# Recognizing the helical face of an anti-sigma factor antagonist

This site on a Lachnospiraceae anti-sigma factor antagonist posed a mixed chemical problem: a binder had to cover exposed leucine and isoleucine side chains, fit against glycines, and accommodate a lysine and an arginine nearby.

Target sequence: MKHAIYEVVDDRLVVHLPGEVDDHSSGRIQEETEKYLQGGGIRYMIFDFTNTSFMDSSGIGVLLGRYKRMKQLGGNVAVFGEDNRIKRILNISGIYQIMESLTK

Starting 94-residue minibinder: SREERRRIVELLREAIEEAERLGNKEQIERLRRELIRVFIEAPDEYDDLFGEILWWLYKLRKASEDEIGEREKRRFKEKIEELLEELLRRIERR

In silico complex, binder last:
């Protein structure tokens, strides 16, 4: 999967992330999520890592930026679907200090 | 605000000192926690730079668990220091 897929359910924007969240995909993710936020009514942004096998510094950067944007709007951010490799990156980089994981 | 900027600068100076002494998991984790606190208060324009710093901290922590040589770990530490110093310079310039 080369592109993220965006799904709005009630007040939730679910971002189904691509296989690689890197410098090639991160800019588009920021741009597209911003469009949905400007439309109003979104209180939760949820990053779905189910199909993601790779993430780098650009991916961390976009997660950080979307967290701050959601906080500015009074909303919340969560993640789910991460495998053990992605969990390790998110944990060690500090993302779990600011985002809830919905993964079992 | 000018007071918020001063506080961030002080925290970054402390973070740079901590980065110079990184040697174990606990020190890396402490610096990571401090950097997330600074990130929350810092202007949005630096989010990508924080992403880079947190990524290199992850790399250093991973290298500490693997059989990677001391030269490579030193290189990762130096990269973290360089990025923190760049972040400090940009914030002080404002």
């Amino acid at each position: 999967m080369k592109h993220a897929i965006y799904e709005v359910v009630d007040d939730r924007l679910v971002v189904h992330l691509p296989g690689e969240v890197d410098d090639h995909s991160s800019g588009r993710i920021q741009e597209e999520t911003e469009k949905y936020l400007q439309g109003g009514g979104i209180r939760y942004m949820i990053f779905d890592f189910t199909n993601t096998s790779f993430m780098d510094s650009s991916g961390i950067g976009v997660l950080l930026g979307r967290y701050k944007r959601m906080k500015q709007l009074g909303g919340n951010v969560a993640v789910f679907g991460e495998d053990n490799r992605i969990k390790r990156i998110l944990n060690i980089s500090g993302i779990y200090q600011i985002m809830e994981s919905l993964t079992k | 605000s000018r007071e918020e900027r001063r506080r961030i600068v002080e925290l970054l100076r402390e973070a740079i000192e901590e980065a110079e002494r990184l040697g174990n998991k606990e020190q890396i984790e402490r610096l990571r926690r401090e950097l997330i606190r600074v990130f929350i208060e810092a202007p949005d324009e630096y989010d990508d730079l924080f992403g880079e710093i947190l990524w290199w901290l992850y790399k250093l922590r991973k290298a500490s668990e693997d059989e990677i040589g001391e030269r490579e770990k030193r290189r990762f530490k130096e990269k973290i220091e360089e990025l923190l110093e760049e972040l400090l310079r940009r914030i002080e310039r404002r």

The effects reported here come from a structure prediction model, so neither structures nor outcomes were measured, and real binding may differ.

On the binder's second helix, R32, R33 and I36 gathered around target Q97, while F39 lay against target L64, Y67 and K68. Binder D44 and D47 formed salt bridges with target K68. Along the third helix, L54, W55, Y58 and R61 covered a surface that included target I60, L64, I89 and I92, and binder E65 paired with target R88. Each mutant was made from the best binder so far, called the template, and compared with it.

## I36A/W55Y

The I36A/W55Y mutant ranked far worse than the starting template. I36 had rested on target G94 and Q97, and W55 on target M55, D56, S57 and I60. The mutant could not be placed reliably, perhaps because both replacements removed nonpolar bulk.

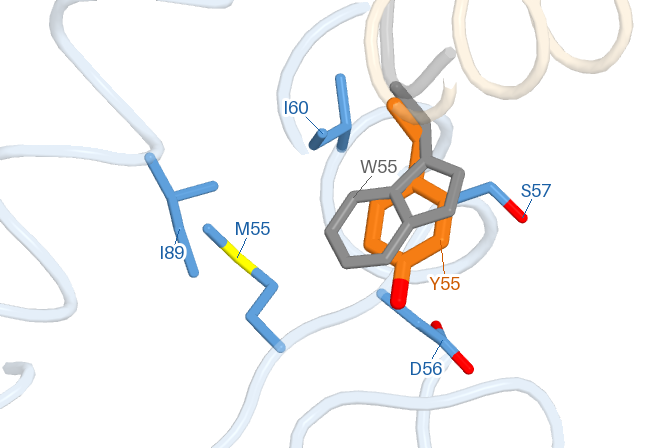
W55Y is shown near target M55, D56, S57 and I60, with the old side chain gray, the new one orange and target residues blue. The close-ups each come from a single predicted structure, whose polar contacts are dashed; the discussion ignores those that don't recur across predictions.

## R32Q/F39Y/F50A

Predicted binding was greatly reduced by R32Q/F39Y/F50A. Glutamine hydrogen-bonded to the target's I92 backbone but lost arginine's bonds to target N91 and Q97, and Y39 left target Y67. F50 had only grazed target L64, so removing its ring may have mattered more within the binder.

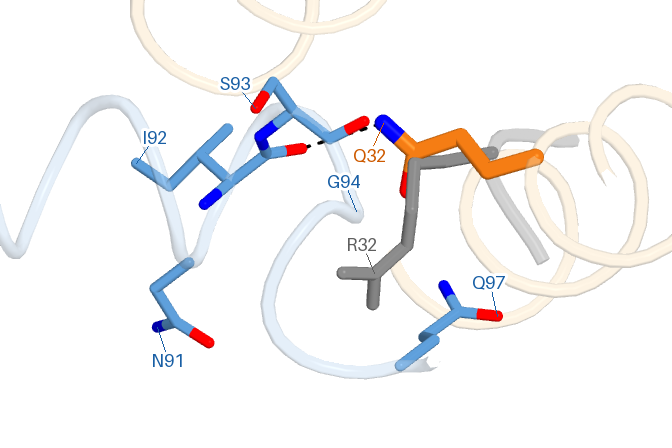
R32Q appears beside target N91, I92 and Q97.

## F39M/F50H/E52N

The F39M/F50H/E52N mutant scored far below the template. Flexible methionine only brushed target L64 and K68, where the phenylalanine ring had packed. H50 stayed peripheral, and a closer contact between N52 and target S57 apparently did not compensate.

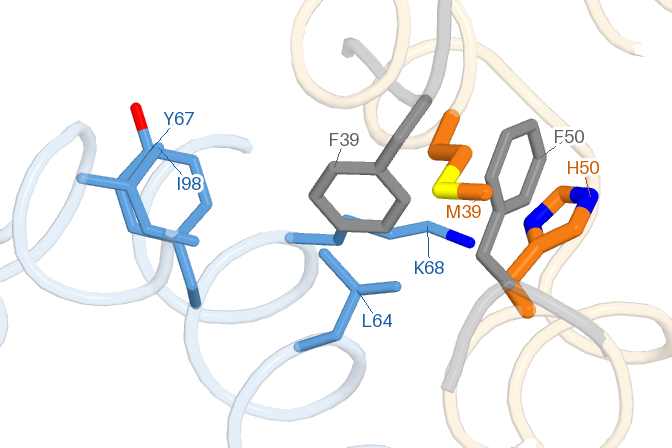
F39M/F50H is drawn with target L64, Y67 and K68.

## I36T/E65R

Together, I36T/E65R was predicted to be very harmful. Threonine hydrogen-bonded to target Q97 but no longer covered target G94. R65 replaced the salt bridge to target R88 with adjacent positive charges, a plausible source of repulsion.

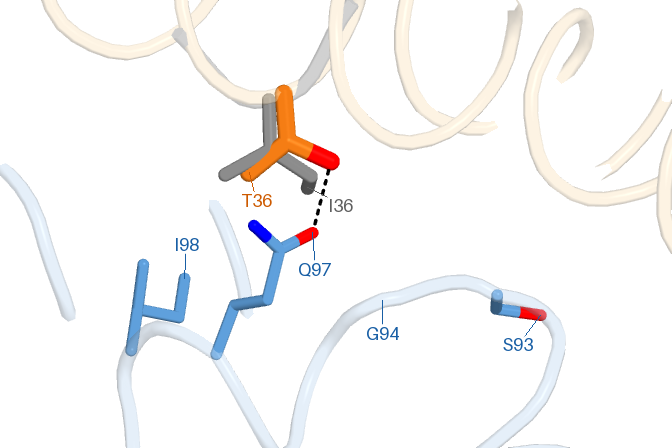
I36T is seen near target G94 and Q97.

## L54I/E65D

With L54I/E65D, the design was much less likely to bind, by the model. D65 preserved the salt bridge to target R88, while I54 traded target L64 for I60, and binder W55 lost its contact with that isoleucine. Branching nearer the backbone may have disturbed the fit.

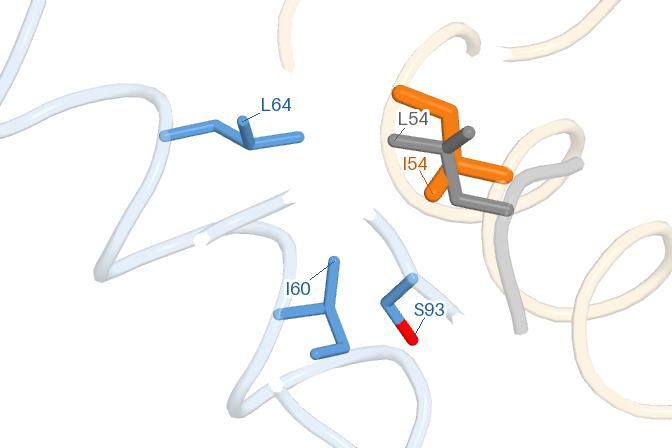
L54I is shown among target I60, L64 and S93.

## R61Y/K62V

The R61Y/K62V mutant ranked better and became the template. Tyrosine lay against target I92, as arginine had, and V62 remained marginal to target R88. Binder R32 gained a hydrogen bond to the target's I92 backbone. A ring may cover isoleucine better, and shedding positive charge near target R88 may also have helped.

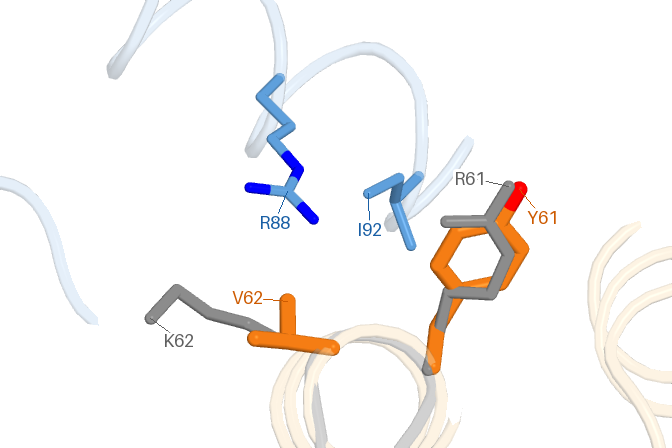
R61Y/K62V appears with target R88 and I92.

## I40L/D44P/G69P

Predicted binding was essentially unchanged by I40L/D44P/G69P, and the template was kept. L40 settled against target Y67 and I98, possibly offsetting the loss of D44's bonds to target K68 and Q72. Binder loop position 69 made no lasting contact in either form.

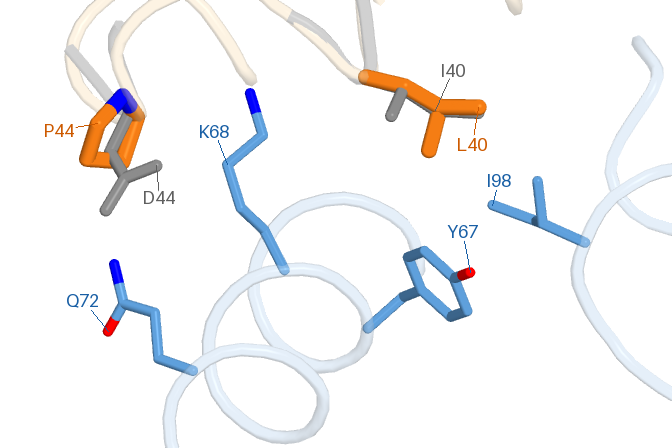
I40L/D44P is drawn beside target Y67, K68, Q72 and I98.

## I36V/D44E/E52L

The I36V/D44E/E52L mutant scored about level with the template and was set aside. Valine, also branched and nonpolar, preserved isoleucine's contacts with target G94 and Q97. E44 lost the bonds to target K68 and Q72, suggesting they were dispensable, and L52 merely skimmed target S57.

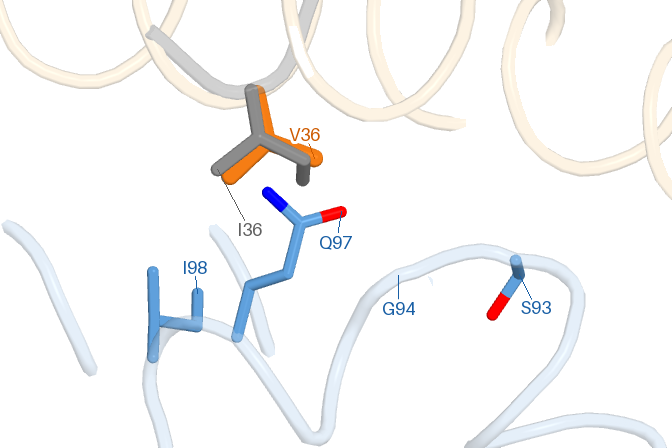
I36V is seen with target G94, Q97 and I98.

## I40L/E52Q

The pair I40L/E52Q was predicted to be harmless, without displacing the template. L40 drew closer to target Y67, and Q52 to target S57. Binder F39 lost that tyrosine, however, so packing may simply have been redistributed.

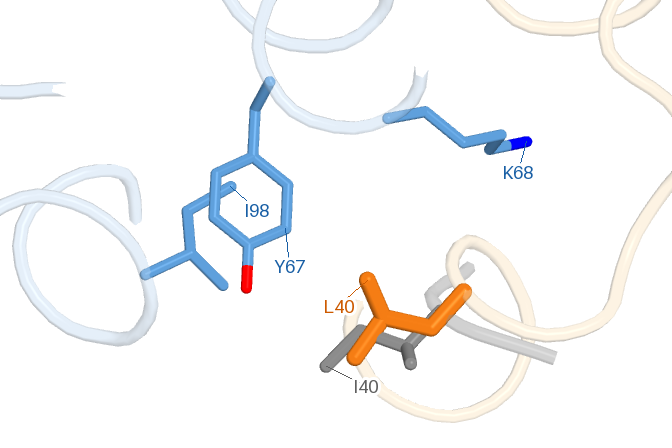
I40L appears near target Y67, K68 and I98.

## I40Q/A42L/F50H

The I40Q/A42L/F50H mutant ranked worse. Q40 hydrogen-bonded to target Y67, H50 reached target L64, and L42 kept the backbone bond to target K68. Binder F39, though, no longer packed against target Y67 and K68, which may have outweighed the additions.

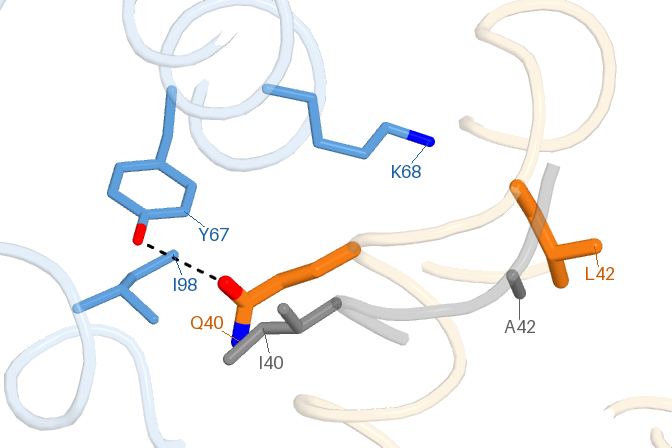
I40Q/A42L is shown with target Y67, K68 and I98.

## I36Y/F39W/D44V

After I36Y/F39W/D44V, predicted binding was about the same, and the template stayed. Y36 hydrogen-bonded to the target backbone from S93 to I95, and both new rings reached target I98. V44 could form no salt bridge, and the binder's arginines lost contacts with target Q97, so gains and losses perhaps cancelled.

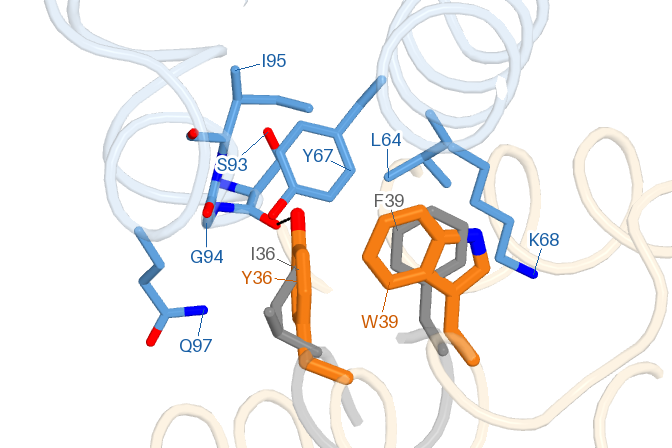
I36Y/F39W is drawn among target L64, Y67, K68 and S93 to I95.

## D47S/D48G/W55F

The D47S/D48G/W55F mutant scored above the template and took its place. S47 exchanged a salt bridge to target K68 for contact with target L64, while G48 remained only lightly in touch with target G61. F55 kept target D56 and S57 but covered less than tryptophan had, and binder I40 engaged target K68 and I98. Smaller, uncharged side chains may have let the helices settle more comfortably, although no replacement was tested alone.

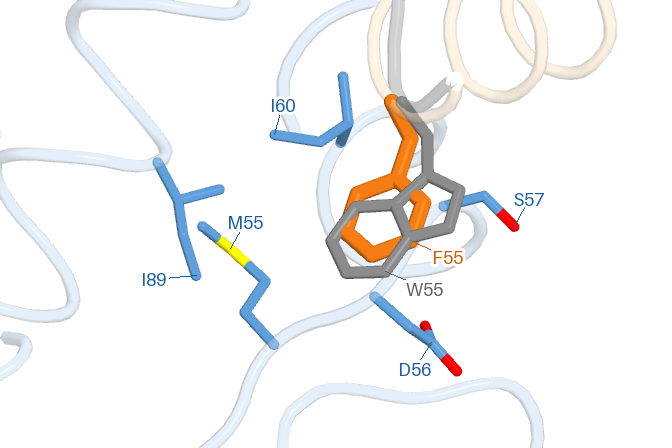
W55F appears beside target M55, D56, S57, I60 and I89.

## R33E/L54Y

By the model, R33E/L54Y made binding less likely. E33 largely withdrew from target Q97. Y54 added contact with target L64, but binder R32 lost its bond to the target's I92 backbone and binder I40 left target I98, suggesting that the bulkier ring shifted the interface.

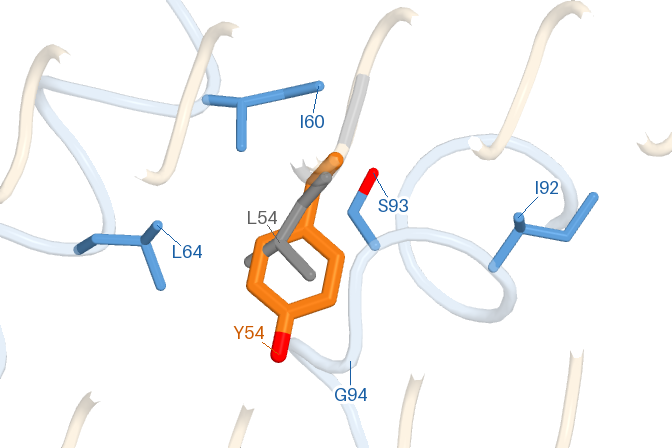
L54Y is seen near target L64, I92 and S93.

## G51Y/F55L

The G51Y/F55L mutant ranked far worse, and no dependable arrangement of the complex emerged. Binder G51 had faced target S57, I60, G61 and L64, where a tyrosine probably lacked room. Removing the F55 ring from target D56 and S57 may also have contributed.

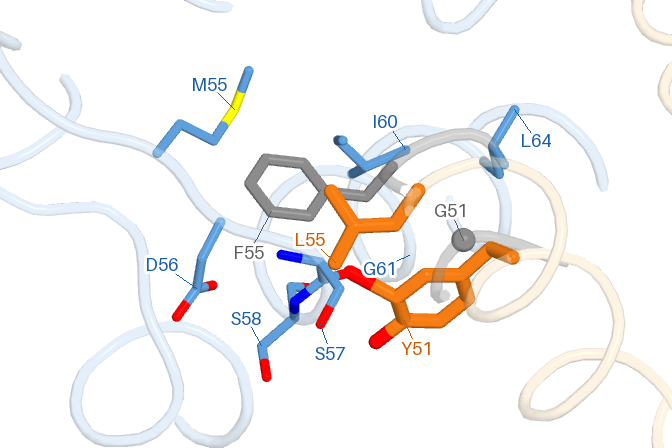
G51Y/F55L is shown with target D56, S57, I60, G61 and L64.

## E29L/R32V/E65D

The replacements E29L/R32V/E65D left predicted binding about unchanged and were not retained. V32 still touched target S93 but gave up arginine's hydrogen bonds, while L29 found a new nonpolar contact with target I92. D65 maintained the salt bridge to target R88, pointing to L54I as the likelier cause of the earlier decline.

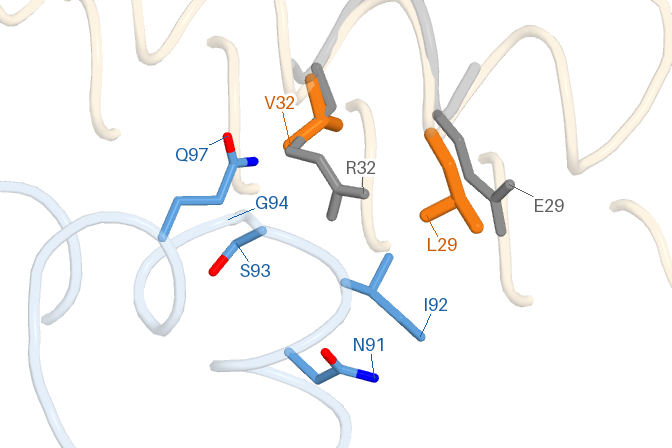
E29L/R32V is drawn beside target I92, S93 and Q97.

## I36K/D44N/E65N

Predicted binding fell sharply with I36K/D44N/E65N. Lysine brought a charge to a formerly nonpolar contact and lost target G94. The neutral asparagines removed the salt bridges to target K68 and R88, although N44 bonded to the target's G65 backbone. Since position 44 had tolerated other replacements, the changes at 36 and 65 seemed more suspect.

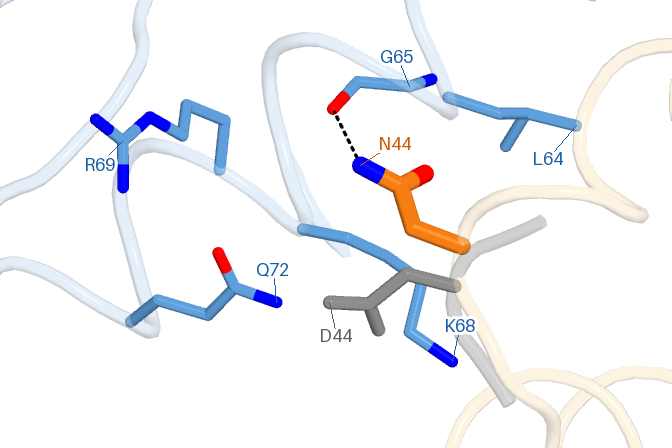
D44N appears near target G65, K68 and Q72.

## R33S/I40L/D44P

The R33S/I40L/D44P mutant ranked alongside the template, which was kept. S33 hydrogen-bonded to target Q97 in place of arginine's packing, and L40 added target Y67. P44 lay against target K68 without a salt bridge, again suggesting little need for that charge pair.

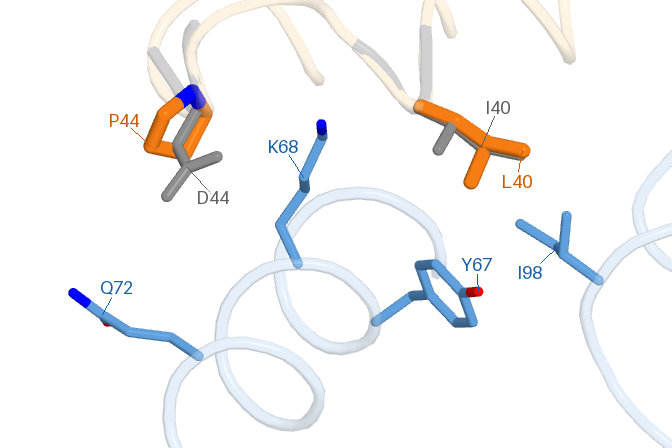
I40L/D44P is seen with target Y67, K68, Q72 and I98.

## A15L/R32V

The combination A15L/R32V was predicted to be harmless and was not carried forward. Position 15, on the binder's first helix, had no persistent target contact. V32 retained only target S93, while binder F39 reached target I98, implying that arginine's hydrogen bonds were replaceable.

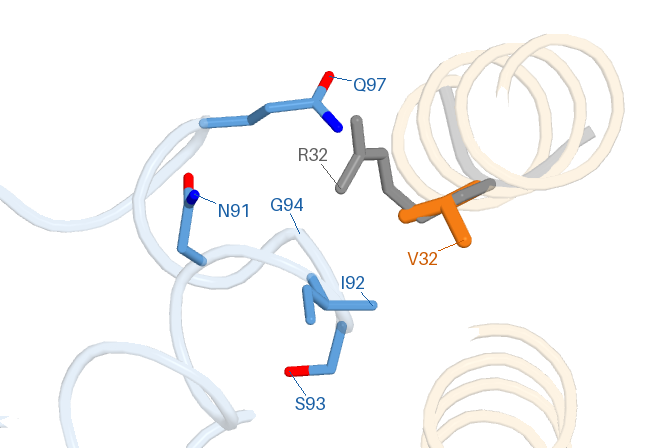
R32V is shown beside target N91, I92, S93 and Q97.

## D47S/D48G/W55F/R61Y/K62V in the final design

The best design combined R61Y/K62V with D47S/D48G/W55F. It ranked far better than the start, and its interface was predicted with confidence.

Final sequence: SREERRRIVELLREAIEEAERLGNKEQIERLRRELIRVFIEAPDEYSGLFGEILFWLYKLYVASEDEIGEREKRRFKEKIEELLEELLRRIERR

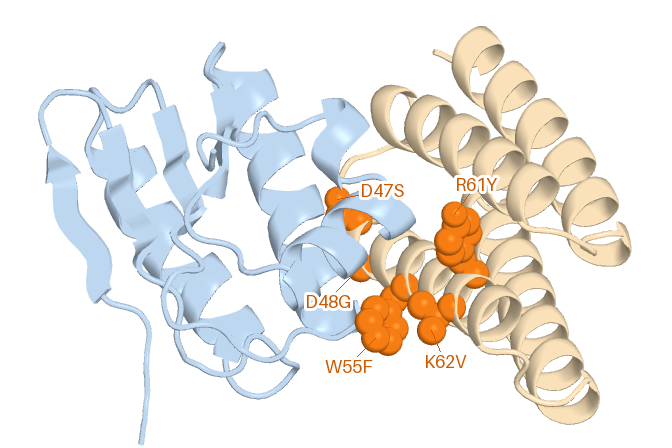
The whole final complex is shown with the target pale blue, the binder pale orange and side chains that differ from the start as orange spheres.

## What the predictions favored

Because replacements always came in groups, preferences at individual positions remained inferences. On the binder's second helix, the predictions favored isoleucine, valine or tyrosine at 36 to cover target G94, and phenylalanine or tryptophan at 39 against target L64, Y67 and K68. Binder positions 32 and 44 could lose their polar bonds at little apparent cost.

On the third helix, the predictions favored small, uncharged residues at 47, 48 and 51, phenylalanine at 50 and 55, and leucine at 54. Tyrosines at 58, which was never varied, and 61 covered target I92, and an acid at 65 complemented target R88.

The changes to avoid, by the model, were alanine, threonine or lysine at binder position 36, methionine or tyrosine at 39, bulk at 51, tyrosine or leucine at 55, and loss of F50, L54 or the negative charge at 65.